Scientist: The target is an Rrf2 family transcriptional regulator from Amycolatopsis sp. SID8362, possibly one domain of it, and the binder is a 66-residue minibinder. Here are both sequences.
Target: MGKGVEAALHCCVIMHWLAGRPVTSAQLASFFGLPPAYLQKTLRALVSDGLAEATRGQSGGFVLRRPGERISLMDVVAAVEGREPAFQCEEIRLSGRSGELGHRPGQCAVSRAMGRAELSYRTALAGQSIADVAGEAGSRARDRTIAAFS
Starting binder: MDDLTRSFRNLVDDIVRFAYRSGISLEDPSFRNSVRTAIRIAERYGIETPEEVRERIREKARELAQ

Predicted starting complex, target first:
């Protein structure tokens, strides 16, 4: 899981707590001590995938397009990194001498093991929402964060 | 179709596609566990019934087998 995904998850939690108040990439960058261009890219990925939207004007910024209760952690990962597997077999057994021994795609134990890891990864993240994570962080963290963006 | 339903259906499609590509059968305990989780998500948000989820999985599996 890359730093882009971590930043995106934290941004979603903050936007969830701000409850529709727009937040700029500059504000988020200042809060996290990260480069503004990096957060701009992350926020644009969330917009492109439909999890966030940009509002225009002097008071503009980013907001979630749906409540954090309806955004899974897997939704955020997919927005930033795409839908391709994190865990997949390279199928190196299909070439060279090994390939000549009759091995077929998707028929080896290594491929199945990597596939099981992928299924576990996706379903674990899909079963948790931004609101779930925000709730686990607690009201003190929420209140401090809201105050920092006031 | 709203964004939540689309995201859920992508999840279902992806678990079937990736199981197929990895050589995991529909009877594999890891796949069955993923289906149970998908069903809990569908019920939590009122997206689909368990039988509708199972039928979508079967349809996707048939599509991939062609």
């Amino acid at each position: 899981m890359g730093k882009g995904v971590e930043a995106a998850l934290h941004c979603c939690v903050i936007m969830h707590w701000l409850a529709g108040r727009p937040v700029t990439s500059a504000q988020l960058a200042s809060f996290f001590g990260l480069p503004p261009a990096y957060l701009q890219k992350t926020l644009r990925a969330l917009v492109s995938d439909g999890l966030a939207e940009a509002t225009r004007g002097q008071s503009g910024g980013f907001v979630l397009r749906r409540p954090g209760e309806r955004i899974s952690l897997m939704d955020v990962v997919a927005a930033v990194e795409g839908r391709e597997p994190a865990f997949q077999c390279e199928e190196i057994r299909l070439s060279g001498r090994s390939g000549e021994l009759g091995h077929r795609p998707g028929q080896c134990a290594v491929s199945r093991a990597m596939g099981r890891a992928e299924l576990s990864y996706r379903t674990a993240l899909a079963g948790q929402s931004i609101a779930d994570v925000a709730g686990e962080a607690g009201s003190r963290a929420r209140d401090r964060t809201i105050a920092a963006f006031s | 179709m709203d964004d939540l339903t689309r995201s859920f259906r992508n999840l279902v499609d992806d678990i079937v596609r990736f199981a197929y590509r990895s050589g995991i059968s529909l009877e594999d305990p890891s796949f069955r566990n993923s289906v149970r989780t998908a069903i809990r998500i569908a019920e939590r948000y009122g997206i689909e019934t368990p039988e509708e989820v199972r039928e979508r999985i079967r349809e996707k599996a048939r599509e991939l087998a062609q």
What does the site look like?

Colleague: Rrf2 proteins are bacterial transcription regulators. The site here combines target loops around Gly50, Arg66, Arg70 and Arg83 to Pro85 with a long helix running from Ser111 past Ala126. It is rich in arginine, with a greasier stripe at Leu119, Thr123 and Ala126. The binder lays helix 1 and helix 2 against it. Its Asp3, Asp14 and Asp28 pair with target arginines, its Arg21 pairs with target Glu84, and its Leu11, Ile15, Phe31 and Ile41 cover the greasy stripe. The structures and the effects described here come from computation, not from measurement, and may not reflect real binding.

Scientist: Take Asn10Asp, Ser34Ala and Ile39Leu together. Binder Asn10, in helix 1, hydrogen-bonds to target Arg83 and lies against it. Ser34, in helix 2, only grazes Leu119 and Thr123, and Ile39 has no steady contact. What happens?

Colleague: The variant is predicted to be neutral, so the starting design stays the best design so far. Asp10 keeps its place against Arg83 and adds a salt bridge, as its negative charge would allow. Ala34 grazes the same two residues, and Leu39 still touches nothing steadily. One possible reading is that the hydrogen bond was already serving Arg83 well enough.

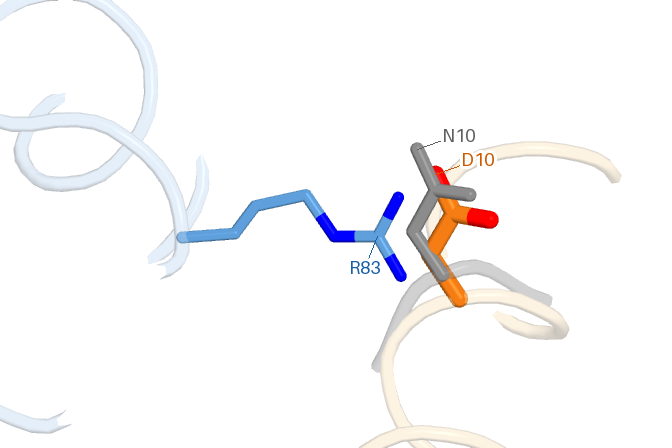
Close-up of Asn10Asp beside target Arg83, with the old side chain in gray, the new one in orange and the target residue in blue. The close-ups each come from a single predicted structure, whose polar contacts are dashed; a bond that most other predictions lack is treated as absent in the text.

Scientist: Next is Ser22His, alone. Ser22 is near the end of helix 1, where its backbone hydrogen-bonds to target Ser111.

Colleague: This mutation is expected to reduce affinity, and it is not kept. His22 does make contacts: its side chain hydrogen-bonds to Ser111 and rests on Gly115. Nearby, binder Arg17 also picks up a salt bridge with target Glu84. The contact list therefore doesn't account for the loss. Size may: a bulky ring could be a poor fit where a small serine sat.

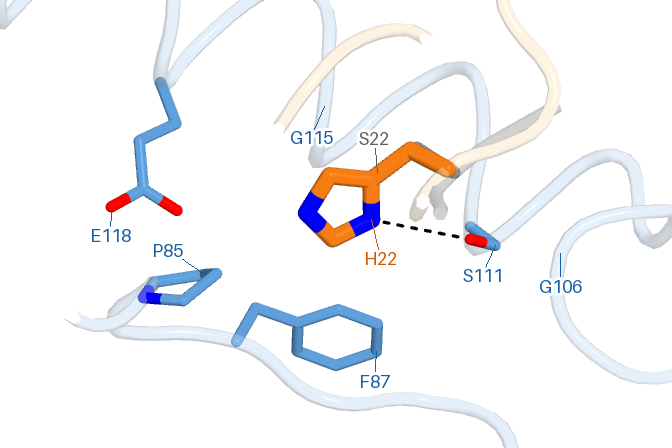
Close-up of Ser22His near target Ser111, Gly115 and Glu118.

Scientist: What about Asn10Gln, Arg17Ala and Thr37Ala in one variant? Asn10 holds Arg83 as before. Arg17 sits near that same arginine, positive beside positive, and Thr37, in helix 2, rests on target Thr123.

Colleague: That combination is predicted to be strongly deleterious, so the starting design still leads. Gln10 stays against Arg83 but loses the hydrogen bond, Ala17 has no steady contact, and Ala37 hardly reaches Thr123. Binder Phe31 also comes away from target Leu119. Lost contact area is a plausible cause, but the three mutations can't be separated here.

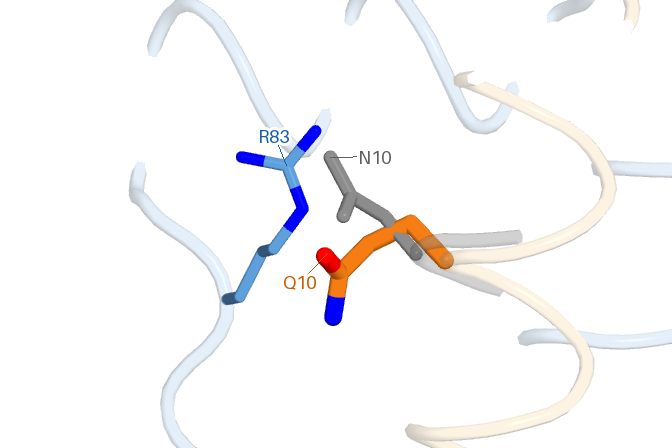
Close-up of Asn10Gln beside target Arg83.

Scientist: Then Ser30Ala, by itself. Ser30 is at the start of helix 2, against target Arg116.

Colleague: Affinity is expected to stay about the same, and the mutation is not carried forward. Ala30 keeps the contact with Arg116. The serine hydroxyl had no hydrogen bond to the target in the model, so removing it probably gives up little.

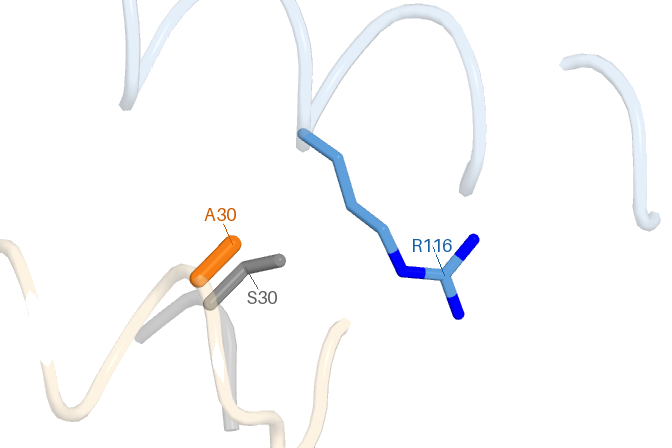
Close-up of Ser30Ala beside target Arg116.

Scientist: Now Ser7Pro, Phe18Tyr and Ser22Asn, all in helix 1. Ser7 hydrogen-bonds to target Arg66, Phe18 lies on Pro85 and Arg122, and Ser22 has its backbone bond to Ser111.

Colleague: A large loss of affinity is expected, and the starting design remains the best so far. The model doesn't place this variant reliably on the target, so there are no new contacts to interpret. Proline is known to disrupt helices, which makes Ser7Pro a suspect, but the trio doesn't isolate it.

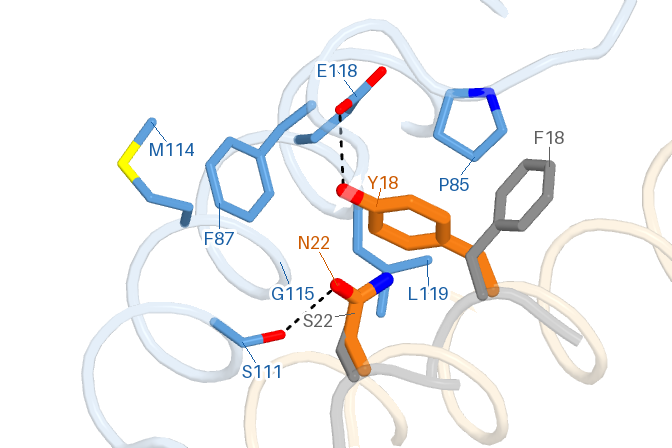
Close-up of Phe18Tyr and Ser22Asn near target Pro85, Ser111, Gly115 and Leu119.

Scientist: Position 18 again, with a different residue: Phe18Ile alone. The phenylalanine touches Pro85 and Arg122.

Colleague: Here the mutation is predicted to be beneficial, and Ile18 is carried forward in a new best design so far. Ile18 now sits against Gly115, Glu118, Leu119 and Arg122 on the target helix. Asp14 also lies closer on Arg83, and Ser34 gains a hydrogen bond to Thr123. A likely reason is that a smaller, non-aromatic greasy side chain settles better beside Leu119.

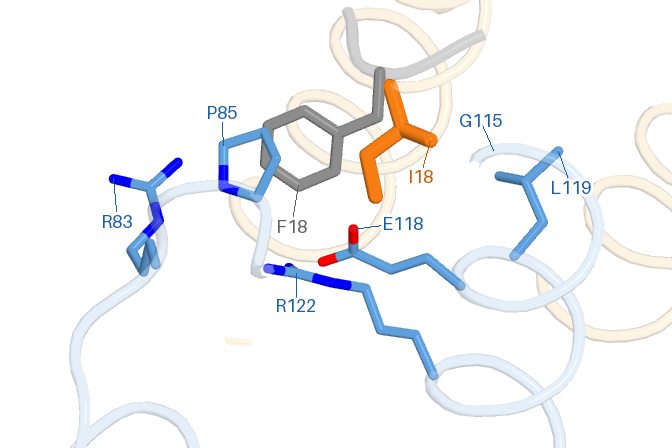
Close-up of Phe18Ile near target Pro85, Gly115, Glu118, Leu119 and Arg122.

Scientist: On that background, try Asn10Asp, Tyr45Asp and Pro50Asp. Asn10 still bonds to Arg83. Tyr45, in helix 2, lies on target Arg70 and its side chain hydrogen-bonds to the backbone of Glu69. Pro50, in helix 3, touches nothing.

Colleague: Neutral, according to the prediction, so the Ile18 design stands. Asp10 again forms a salt bridge with Arg83, while Asp45 and Asp50 make no steady contact. Ser34 loses its bond to Thr123, and Arg44 gains one to the backbone of Gly127. Gains and losses may simply offset each other.

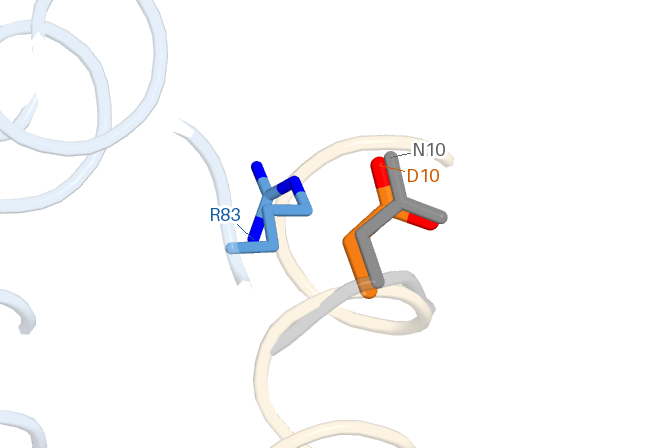
Close-up of Asn10Asp beside target Arg83.

Scientist: And Asn10Gln as a single mutation, with the same Arg83 contact at stake?

Colleague: It is predicted to make no real difference, and Asn10 stays. Gln10 keeps both the hydrogen bond and the contact with Arg83, as a similar polar side chain could. Asp28 no longer lies against Arg116 and Ser34 loses Thr123, with no visible penalty. This also suggests that Asn10Gln was not the main problem in the earlier trio with Arg17Ala and Thr37Ala, although the background there was different.

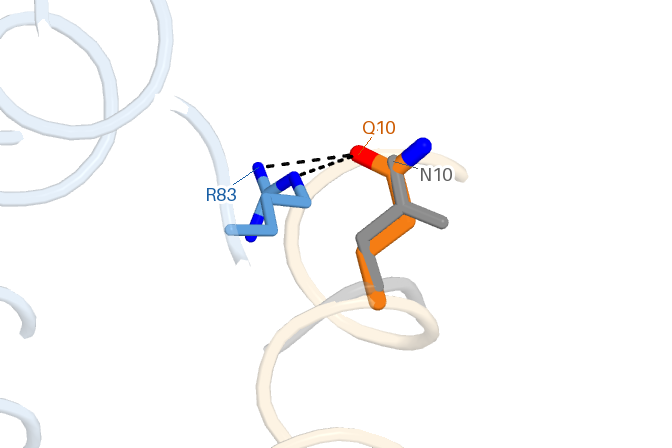
Close-up of Asn10Gln beside target Arg83.

Scientist: Arg44Ile next. Arg44, in helix 2, is only loosely near target Asp132 in the best design so far.

Colleague: No meaningful change in affinity is expected, so arginine is retained. Ile44 has no steady contact with the target. Little was being made of Asp132 in the first place, so there was probably little to lose.

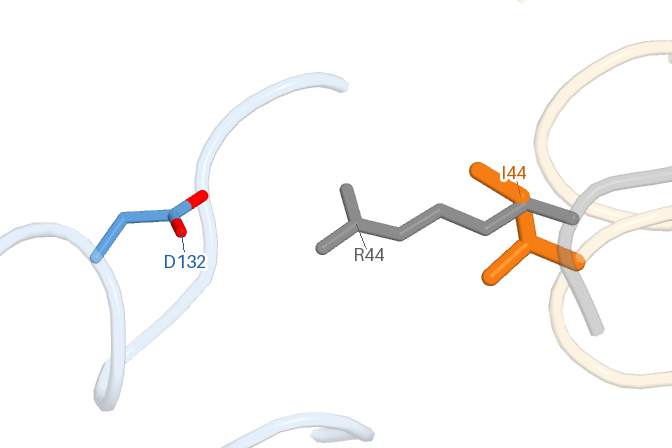
Close-up of Arg44Ile near target Asp132.

Scientist: Now a trio: Leu4Phe, Arg17Tyr and Ile24Ala. Leu4 lies on Arg70, Arg17 is beside the like-charged Arg83, and Ile24, in the loop after helix 1, covers Arg112, Gly115 and Arg116.

Colleague: Taken together, these are predicted to be neutral, and none is kept. Phe4 reaches both Arg66 and Arg70, and Tyr17 lies on Pro85. Ala24 retains only a faint contact with Arg112, and Arg21 loses its salt bridge with Glu84. The larger aromatic surfaces may compensate for what the small alanine gives up, but the trio can't show that.

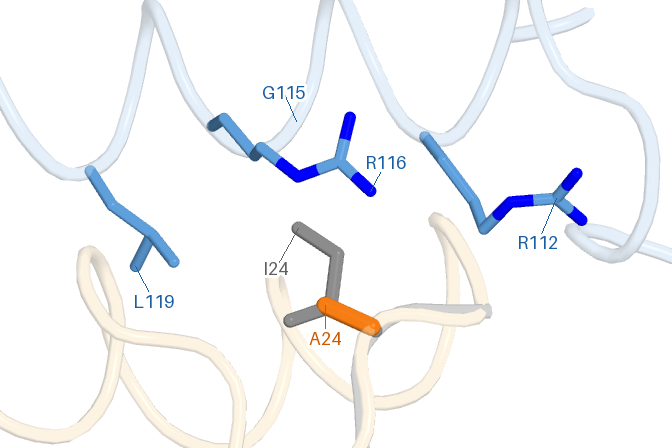
Close-up of Ile24Ala near target Arg112, Gly115, Arg116 and Leu119.

Scientist: Asp3Asn, alone. Asp3, near the start of helix 1, forms a salt bridge with target Arg65.

Colleague: This one is also predicted to be neutral, and Asp3 remains for now. The contacts change a good deal, though. The Asn3 side chain hydrogen-bonds to Arg66 and to the backbone of Asp49 and Gly50, and the residue's own backbone bonds to Arg66 too. New hydrogen bonds probably make up for the lost charge pair.

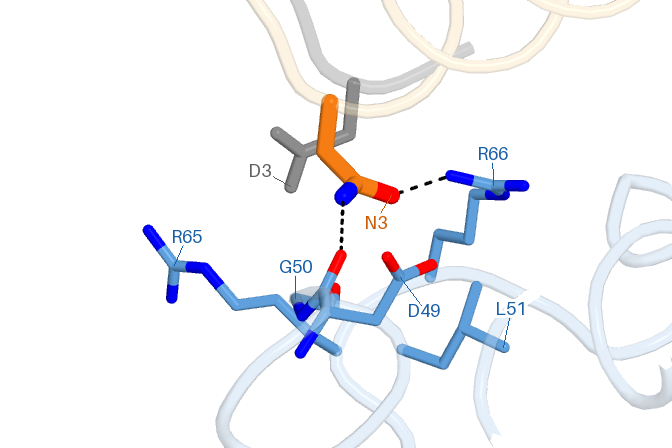
Close-up of Asp3Asn near target Asp49, Gly50, Arg65 and Arg66.

Scientist: Suppose position 3 becomes serine instead, alongside two others: Asp3Ser, Arg44Lys and Tyr45Phe. Asp3 pairs with Arg65, Arg44 is loosely near Asp132, and Tyr45 lies on Arg70 and bonds to the Glu69 backbone.

Colleague: The combination is expected to enhance affinity, and all three mutations are carried forward. Ser3 hydrogen-bonds to Arg66 and to the backbone of Gly50, rests on Gly50, and adds a backbone bond to Arg66. Lys44 touches nothing steadily. Phe45 gives up the bond to Glu69 but stays on Arg70. A small polar residue seems to suit the Gly50 loop, yet the gain belongs to the trio, not to any one member.

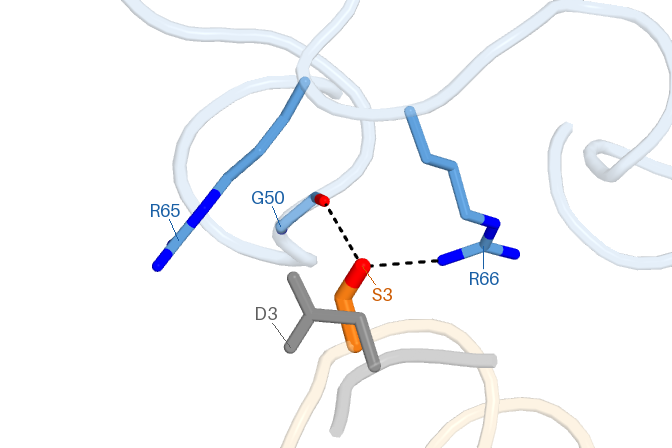
Close-up of Asp3Ser near target Gly50, Arg65 and Arg66.

Scientist: With serine now in place, what does Ser3Asn do? Ser3 has the Gly50 and Arg66 contacts you just described.

Colleague: It is predicted to be neutral, so Ser3 stays. Asn3 keeps both its side-chain and backbone hydrogen bonds to Arg66 but loses Gly50. The retained polar contacts with Arg66 may be enough to hold affinity level.

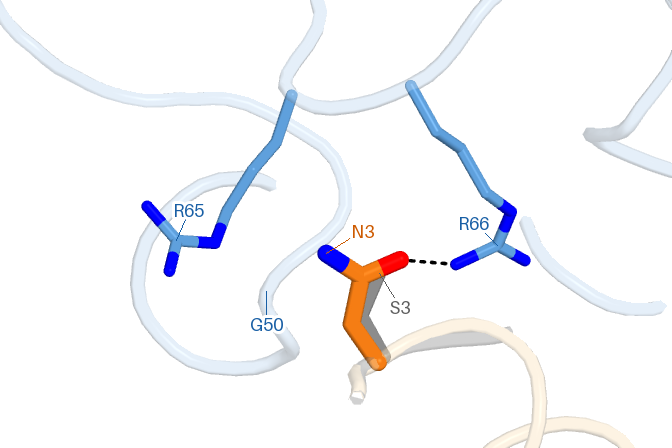
Close-up of Ser3Asn near target Gly50, Arg65 and Arg66.

Scientist: Moving along helix 1, consider Asp14Pro. Asp14 has salt bridges with both Arg83 and Arg122.

Colleague: That is predicted to be highly deleterious, and it is dropped. Pro14 scarcely contacts either arginine, and the whole binder shifts. Ser3 loses Gly50 and its backbone bond to Arg66, while Arg6 finds a new salt bridge with Asp75. The mutation removes a negative charge between two arginines and puts a helix breaker mid-helix, and either could be responsible.

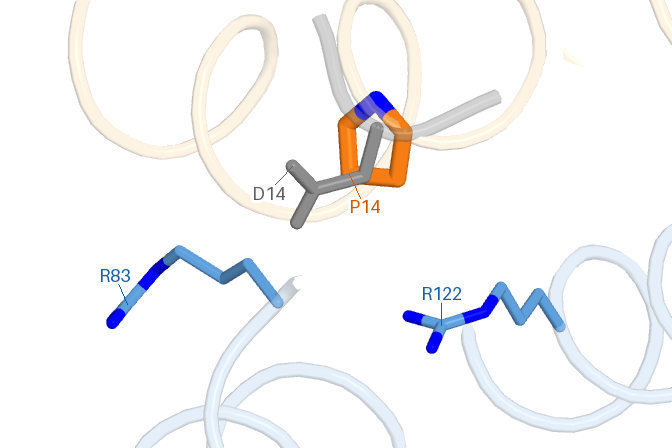
Close-up of Asp14Pro near target Arg83 and Arg122.

Scientist: Its neighbor, then: Asp13Pro. Asp13 has only a marginal contact with Arg83.

Colleague: Affinity is again expected to fall sharply, and Asp13 is kept. Pro13 touches nothing, and the binder shifts here too. Asp2 gains a salt bridge with Arg70 and Ser3 a hydrogen bond to Asp75, but Ser3 leaves Gly50. Since Asp13 contributed so little contact, the likelier cause is proline disturbing the helix.

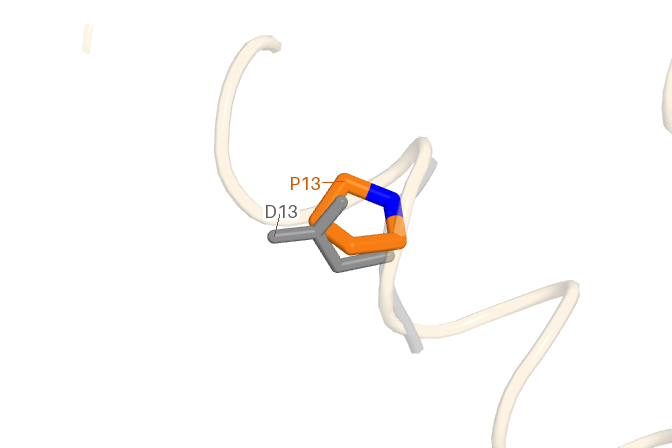
Close-up of Asp13Pro, with the old binder laid onto the new pose and no target residue close enough to be drawn.

Scientist: Next, Arg6Lys, Ile24Thr and Ser30Thr. The Arg6 side chain hydrogen-bonds to the backbone of Asp49, Ile24 covers Arg112, Gly115 and Arg116, and Ser30 rests on Arg116.

Colleague: The trio is predicted to be neutral, so the best design so far is unchanged. Lys6 loses its contact. Thr24 swaps its greasy cover for a hydrogen bond to the Arg112 backbone, and Thr30 reaches Leu119 as well as Arg116. The extra methyl group at position 30 may help to balance the losses.

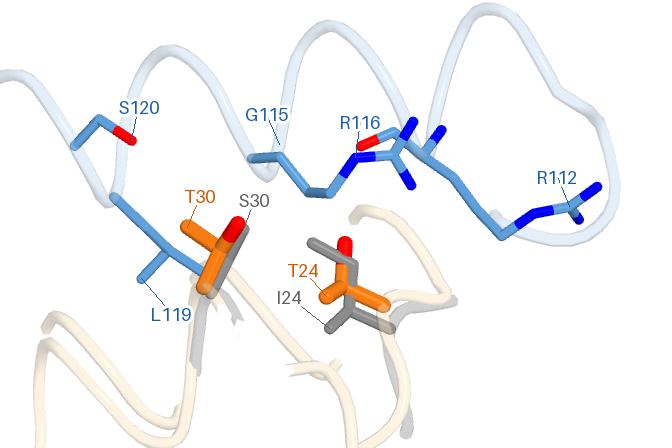
Close-up of Ile24Thr and Ser30Thr near target Arg112, Gly115, Arg116 and Leu119.

Scientist: And Asn10Trp, Arg21His and Asp28Gln? Asn10 bonds to Arg83, Arg21 has a salt bridge with Glu84, and Asp28 has one with Arg116.

Colleague: Together they are expected to reduce affinity, so none is adopted. Trp10 lies on Asp49 and Arg83 without a hydrogen bond, His21 only brushes Gly106 and Ser111, and Gln28 hardly meets Arg116. Ile18 also loses Pro85, and Ile24 loses Arg112. Losing two salt bridges at once is a reasonable explanation, though the shares can't be divided.

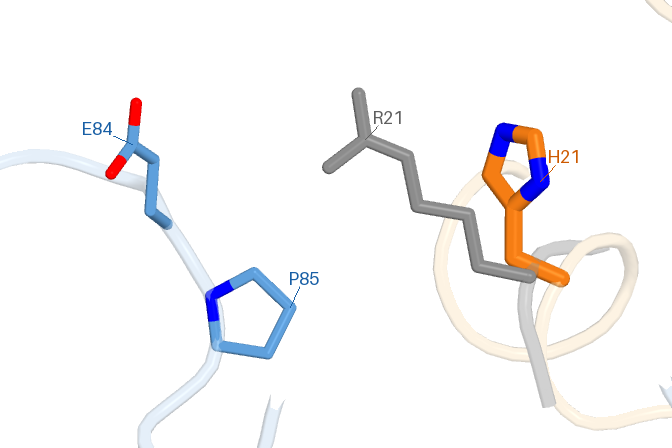
Close-up of Arg21His near target Glu84 and Pro85.

Scientist: So which design finishes as the overall best?

Colleague: The one carrying Asp3Ser, Phe18Ile, Arg44Lys and Tyr45Phe. Its predicted improvement over the start is large, and its interface is modelled with confidence.
Final binder: MDSLTRSFRNLVDDIVRIAYRSGISLEDPSFRNSVRTAIRIAEKFGIETPEEVRERIREKARELAQ

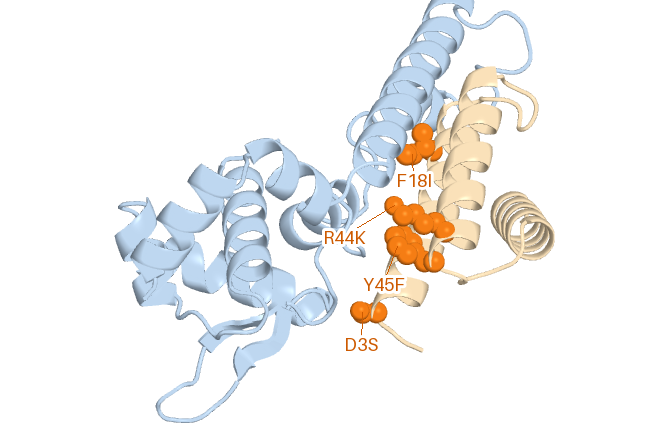
The whole final complex, with the target in pale blue, the binder in pale orange and the side chains that differ from the start as orange spheres.

Scientist: What does this target want from a binder?

Colleague: The predictions favor a compact greasy residue at position 18, against Leu119 and its neighbors. Isoleucine there is the one gain tied to a single mutation. Around it, Leu11, Ile15, Phe31 and Ile41 cover the rest of the greasy stripe, though none of them was varied.

The arginines call for polar or acidic partners. At position 10, facing Arg83, asparagine, aspartate and glutamine all look workable, while tryptophan appears only in a losing trio. Asp14 bridges Arg83 and Arg122 and is best left alone, although only proline was tried there. Asp28 with Arg116 and Arg21 with Glu84 are sensible charge pairs to keep, but the evidence is mixed: the Arg21 pair is also lost in a neutral variant.

Position 3 favors a small polar residue near Gly50 and Arg66. Serine and asparagine come out level there, and serine's part in the winning trio remains unproven. Position 22 favors staying small, since histidine alone is predicted to hurt. Positions 24 and 30 seem tolerant, although the changes at 24 were only tested in groups.

Above all, avoid proline within helix 1. At positions 13 and 14 it is predicted to cost a great deal and shift the binder, and it may have done similar harm at position 7.